The target was a DUF3168 domain-containing protein from Betaproteobacteria.

Target sequence: MIQQDLFAALAGVAGGRVYPNVAPNNVQKPYVVYARVSSAPENTLADGAPIENTRLQVDCFDITYAAAVALAETVKAAMKSSAITHVLLLEQDQFEPEALLHRVILDFSIWN

Starting nanobody (VHH), numbered sequentially along the chain: EVQLVESGGGLVQAGGSLRLSCVASGITIEGNVLAWYRQPPGNERDWVATIYRSIRKYADSVKGRFTVSRDNAKNTLYLQMNSLEPEDTATYYCWDYDYEIWGQGTLVTVSS

The two are predicted to dock like this:
Amino acid sequence: MIQQDLFAALAGVAGGRVYPNVAPNNVQKPYVVYARVSSAPENTLADGAPIENTRLQVDCFDITYAAAVALAETVKAAMKSSAITHVLLLEQDQFEPEALLHRVILDFSIWN
Amino acid sequence: EVQLVESGGGLVQAGGSLRLSCVASGITIEGNVLAWYRQPPGNERDWVATIYRSIRKYADSVKGRFTVSRDNAKNTLYLQMNSLEPEDTATYYCWDYDYEIWGQGTLVTVSS
């Protein structure tokens, strides 16, 4: 199943602190949260073959900017070495003021 | 009712071997993503190994020394630990991704 494939692909990233949907309270840094985004159908992708396209958001958190960016590179490498057909659509840097964490957001498109 | 129970920990001299077992009850582990973690005394829980279908991943610190495996008929996950070092001293936990449950842990102490 795609959820298992995603978790196994990201296994070991951030010292194994990889969580679907939500991280535990007081999680140690760095950590990764990923979520399958239920995006709207792509009306501009009318083709003759049924293709299931999944949007995956991966959030990379750490206390320093450089560390969060390095974590994001590790995630990209893990996805590249996996059997999951994907394209990186977006990489975006953020800072979370309430958590005092840098956040790098990776948005993947996945075909299965 | 649903639980993971680790066993096989103990005191061993450096260079020795141990085999840890994690028996699942109330669930079937076949097809699940399973992992071993360890928590050294006074430290954070660290990822050790993950098994999913034919995929086996290991932390760099244990690669070549530890082997993860499972026996679906016995509903049991294993960790074979060879060439043990004092740095391997920790409480070892099994984790099932699909049910998001931890075992209680088994203590491994490696003396020099």

All structures and binding changes described here were predicted by computation, not observed in experiments.

## Mutant 1: Y97V

Y97V was predicted to be a far weaker binder than the starting design, the first reference. In the binder's CDR3, Y97 had packed against target Q3, Q4 and F7 and hydrogen-bonded to target Y34 and the Q3 backbone. Valine has neither the ring nor the hydroxyl and was probably too short to reach this patch. The mutant could not be placed reliably on the target.

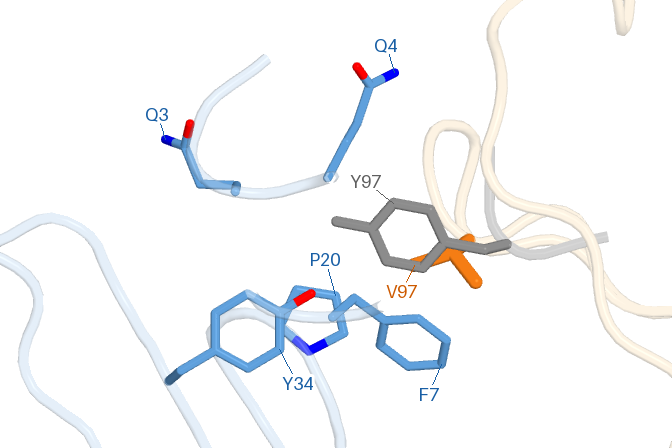
Y97V beside target Q3, Q4, F7, P20 and Y34, with the old side chain gray, the new one orange and target residues blue. In every panel, a dashed line is a polar contact in that particular model; the text goes by what most predictions agree on, which may be fewer bonds.

## Mutant 2: G31Y/V33I/Y52L/K57R

Given G31Y/V33I/Y52L/K57R, the model expected greatly diminished binding. In the reference, the binder's G31 backbone hydrogen-bonded to target Q4, and V33 lay against target Q4 and F7. Binder Y52 covered target Q4, D5 and A8 and hydrogen-bonded to D5, while K57 bonded to the backbone of target A8 and A9. No dependable complex emerged, and no single substitution could be blamed.

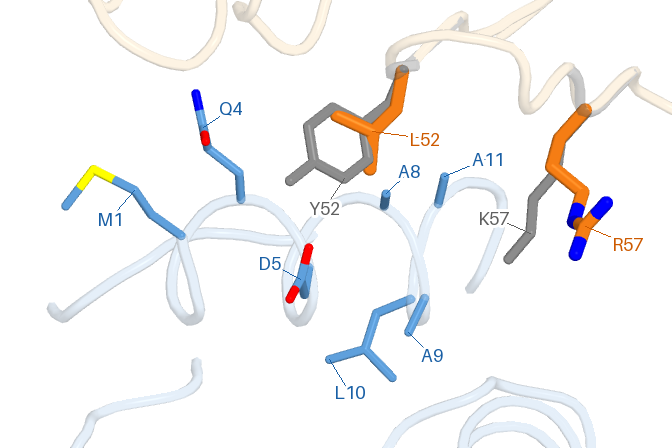
K57R and Y52L, overlaid on the reference pose, near target Q4, D5, A8, A9 and A11.

## Mutant 3: Y97F

Y97F improved predicted binding and was carried forward in the new reference. Removing the hydroxyl cost the hydrogen bonds to target Y34 and the Q3 backbone, but the ring still rested on target Q3 and F7. Those bonds were apparently dispensable. A partly buried hydroxyl must give up its bonds to water, and here its new partners may not have repaid that cost.

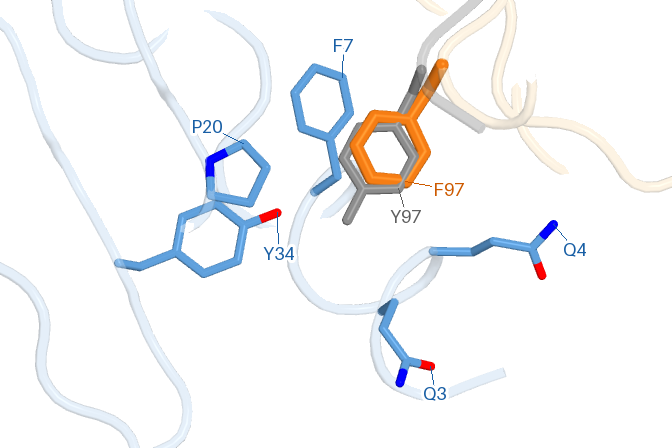
Y97F among target Q3, Q4, F7, P20 and Y34.

## Mutant 4: F97N

Introducing F97N sharply lowered computed binding. The ring that had met target Q3 and F7 became a small polar amide, and the model found no convincing bound arrangement. Asparagine was probably a poor partner for the nonpolar ring of target F7.

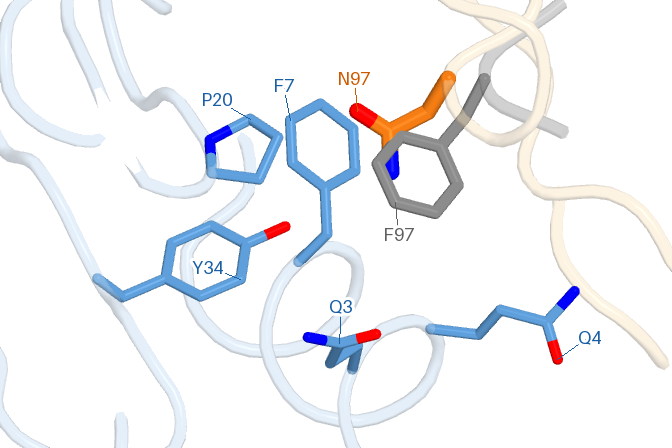
F97N with target Q3, Q4, F7, P20 and Y34.

## Mutant 5: F97L

With F97L, the binder ranked far below the reference in predicted binding. Leucine kept the position hydrophobic, yet no trustworthy complex replaced the one in which F97 touched target Q3 and F7. This suggested that the size and flat shape of the ring mattered too.

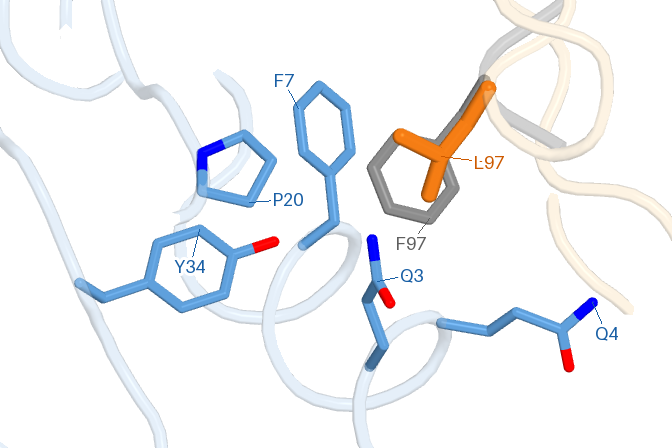
F97L near target Q3, Q4, F7, P20 and Y34.

## Mutant 6: G31L/T50I/Y52G/D98Y

G31L/T50I/Y52G/D98Y was modelled as a much weaker binder than the reference. Binder T50 had rested on target A11, Y52 had lain along the target helix, and both D98 and the G31 backbone had hydrogen-bonded to target Q4. Losing the ring at 52 or adding bulk elsewhere could each have hurt, but the mutant's placement was too uncertain to tell.

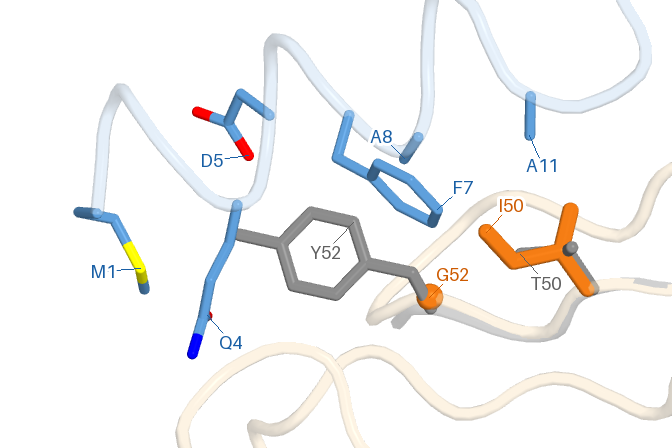
Y52G and T50I beside target Q4, D5, F7, A8 and A11.

## Mutant 7: F97I

Given F97I, the expected binding was greatly reduced. Isoleucine branches close to the backbone and offers no flat face like the one F97 presented to target Q3 and F7. As with valine and leucine, the model could not settle on a complex, which again pointed to a need for an aromatic ring.

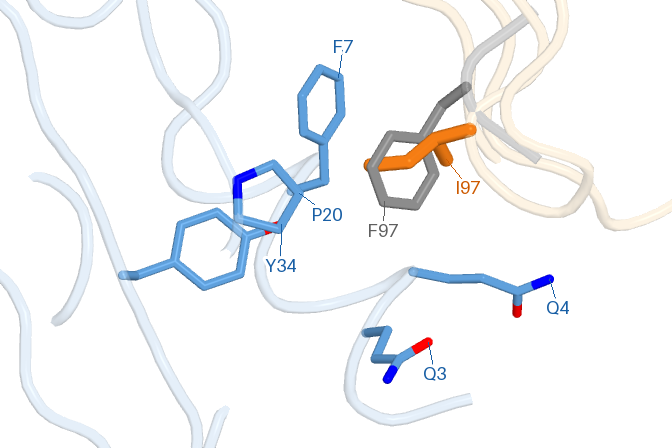
F97I among target Q3, Q4, F7, P20 and Y34.

## Mutant 8: N32I

N32I made little difference to predicted binding and was not kept. In the binder's CDR1, both asparagine and isoleucine only grazed target Q4. The binder also lost its G31 backbone hydrogen bond and its D98 packing with that glutamine, at no evident overall cost.

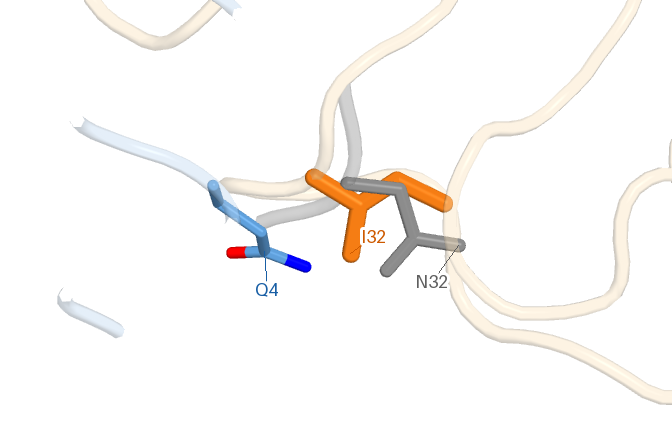
N32I next to target Q4.

## Mutant 9: G31R

Introducing G31R left computed binding about the same, and the reference retained glycine. Binder R31 made the same hydrogen bond to target Q4 as G31 had. Because that bond used the binder's backbone, a long, charged side chain could apparently be added without disturbing it.

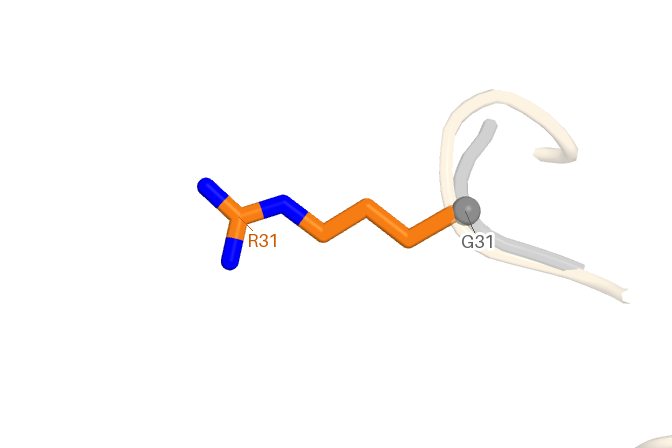
G31R, with no target residue close enough to be drawn.

## Mutant 10: N32E

With N32E, the binder ranked above the reference in predicted binding and replaced it, now carrying N32E/Y97F. Glutamate, like asparagine, only brushed target Q4. Elsewhere, binder K57 gained a hydrogen bond to the backbone of target A11. A small shift in how the binder sat may have helped, but the contacts at position 32 did not explain the gain.

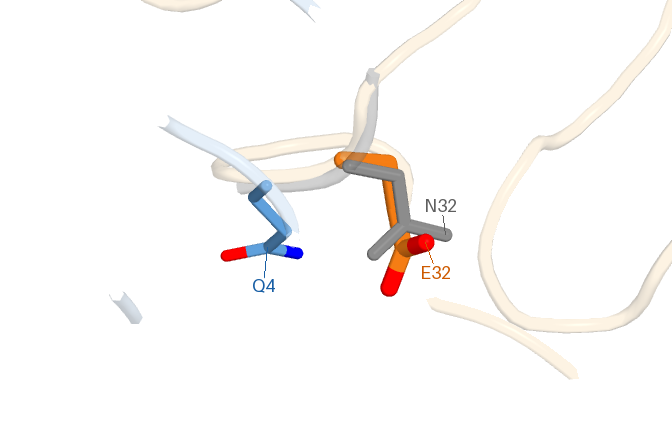
N32E beside target Q4.

## Mutant 11: G31S/T50A/K57R/F97S

G31S/T50A/K57R/F97S was predicted to bind far more weakly than the new reference. There, binder F97 packed against target Q3, Q4 and F7, T50 met target A11, and K57 bonded to the backbone of target A8, A9 and A11. The mutant had no well-defined position on the target. Given the earlier results at 97, losing the ring might have sufficed, although the other substitutions could have contributed.

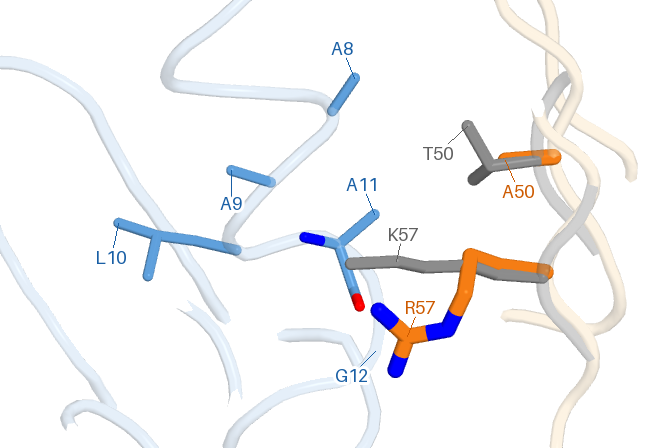
K57R and T50A, overlaid on the reference pose, near target A8, A9, L10, A11 and G12.

## Mutant 12: G31R/E32N/F97V/Y99N

Given G31R/E32N/F97V/Y99N, the model expected much poorer binding, and it produced no reliable complex. G31R had been neutral alone, and binder Y99 had made no lasting target contact. E32N undid an earlier gain, while F97V removed the ring from target Q3, Q4 and F7. These last two were the likeliest causes, though their effects were not separated.

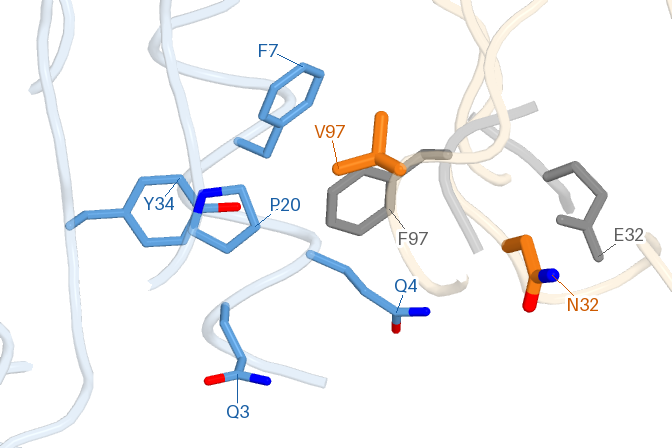
F97V and E32N with target Q3, Q4, F7, P20 and Y34.

## Mutant 13: G31R/Y52S/R53F/K57G

G31R/Y52S/R53F/K57G made predicted binding far worse and left the bound arrangement unresolved. Binder R53 had only skimmed target M1, but Y52S removed a ring from the target helix, and K57G removed the amine that bonded to the backbone near its end. F97 was still present, so that ring alone seemed unable to hold the interface.

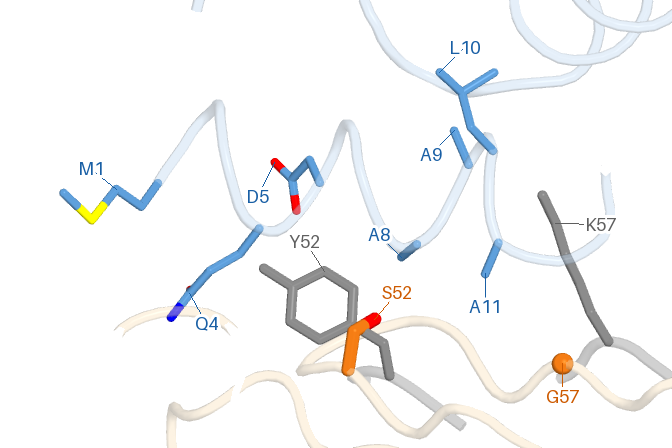
Y52S and K57G near target Q4, D5, A8, A9 and A11.

## Mutant 14: F97L

Introducing F97L, this time alongside E32, again lowered computed binding steeply. Phenylalanine had covered target Q3, Q4 and F7, whereas the leucine mutant could not be positioned with confidence. The benefit of N32E apparently did not relax the need for a ring.

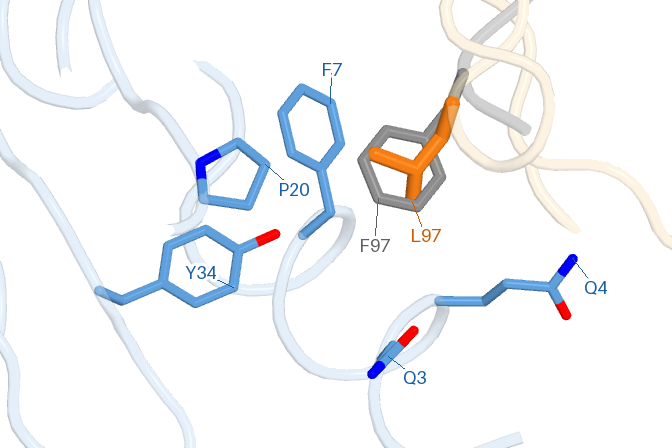
F97L beside target Q3, Q4, F7, P20 and Y34.

## Mutant 15: G31K/Y52F/R53K/R56I

With G31K/Y52F/R53K/R56I, the binder ranked higher in predicted binding and became the reference. Binder K31 preserved the backbone hydrogen bond to target Q4. F52 gave up the hydrogen bond to target D5 but still lay against Q4, D5 and A8. Binder K53 lightly touched target D5 instead of M1, and position 56 made no steady contact before or after. Y52F echoed Y97F by keeping a ring and shedding a hydroxyl, but the gain could be credited only to the whole set.

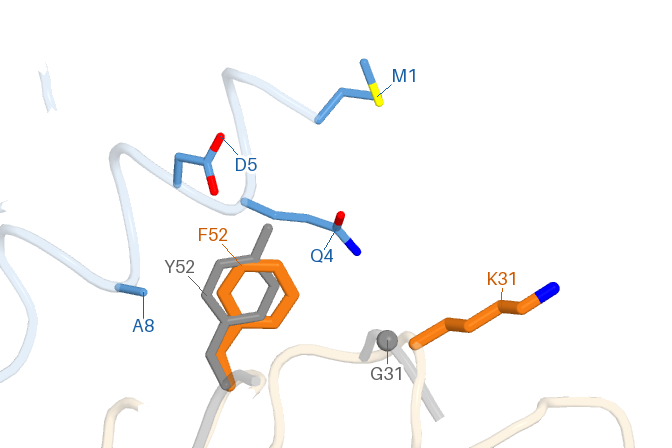
Y52F and G31K near target M1, Q4, D5 and A8.

## Mutant 16: T50S

T50S was predicted to be a far weaker binder than the reference and was dropped. Binder T50 had packed against target A11, which serine scarcely reached. Serine keeps threonine's hydroxyl but lacks its methyl group, so this small nonpolar contact probably mattered a great deal. Threonine's branching may also have steadied the local backbone.

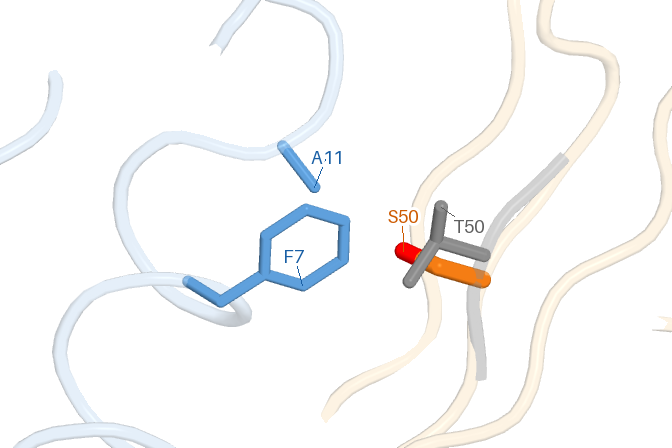
T50S beside target F7 and A11.

## What the predictions favored

The best design was mutant 15, which carried G31K/N32E/Y52F/R53K/R56I/Y97F. It was predicted to bind far better than the starting design, with a confidently modelled interface.

Final sequence: EVQLVESGGGLVQAGGSLRLSCVASGITIEKEVLAWYRQPPGNERDWVATIFKSIIKYADSVKGRFTVSRDNAKNTLYLQMNSLEPEDTATYYCWDFDYEIWGQGTLVTVSS

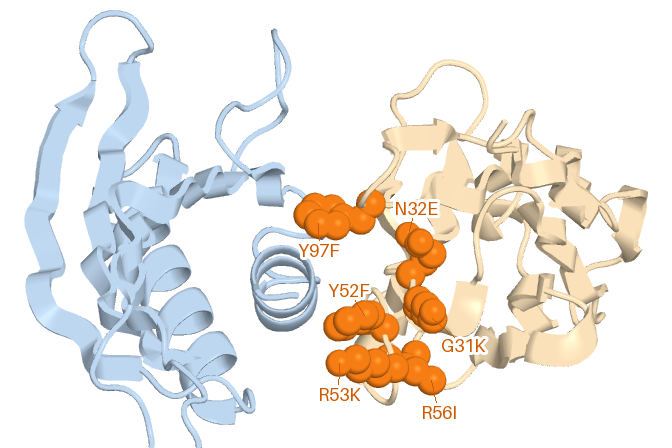
The whole final complex, with the target pale blue, the binder pale orange and side chains that differ from the start as orange spheres.

The predictions favored a binder that covered the target helix from Q3 onward and the loop just beyond it. The clearest preference was for an aromatic ring at binder position 97, phenylalanine above tyrosine, which in the final design met target Q3, Q4, F7 and P20. Threonine was favored over serine at 50, against target A11. A ring at 52 along target Q4, D5 and A8, and lysine at 57 bonding to the target backbone, also seemed worth keeping, although neither position was changed alone.

Binder V33 and W95 against target F7, D98 against Q4, and framework E44 and W47 against target loops completed the interface, but their preferences were not established. Binder position 31 accepted glycine, arginine or lysine, and glutamate was the best residue tried at 32.

The predictions argued against aliphatic or small polar residues at 97, against trimming T50, and, less certainly, against stripping the side chains from 52 and 57. On this surface, they favored preserving close nonpolar packing over preserving the tyrosines' hydrogen bonds.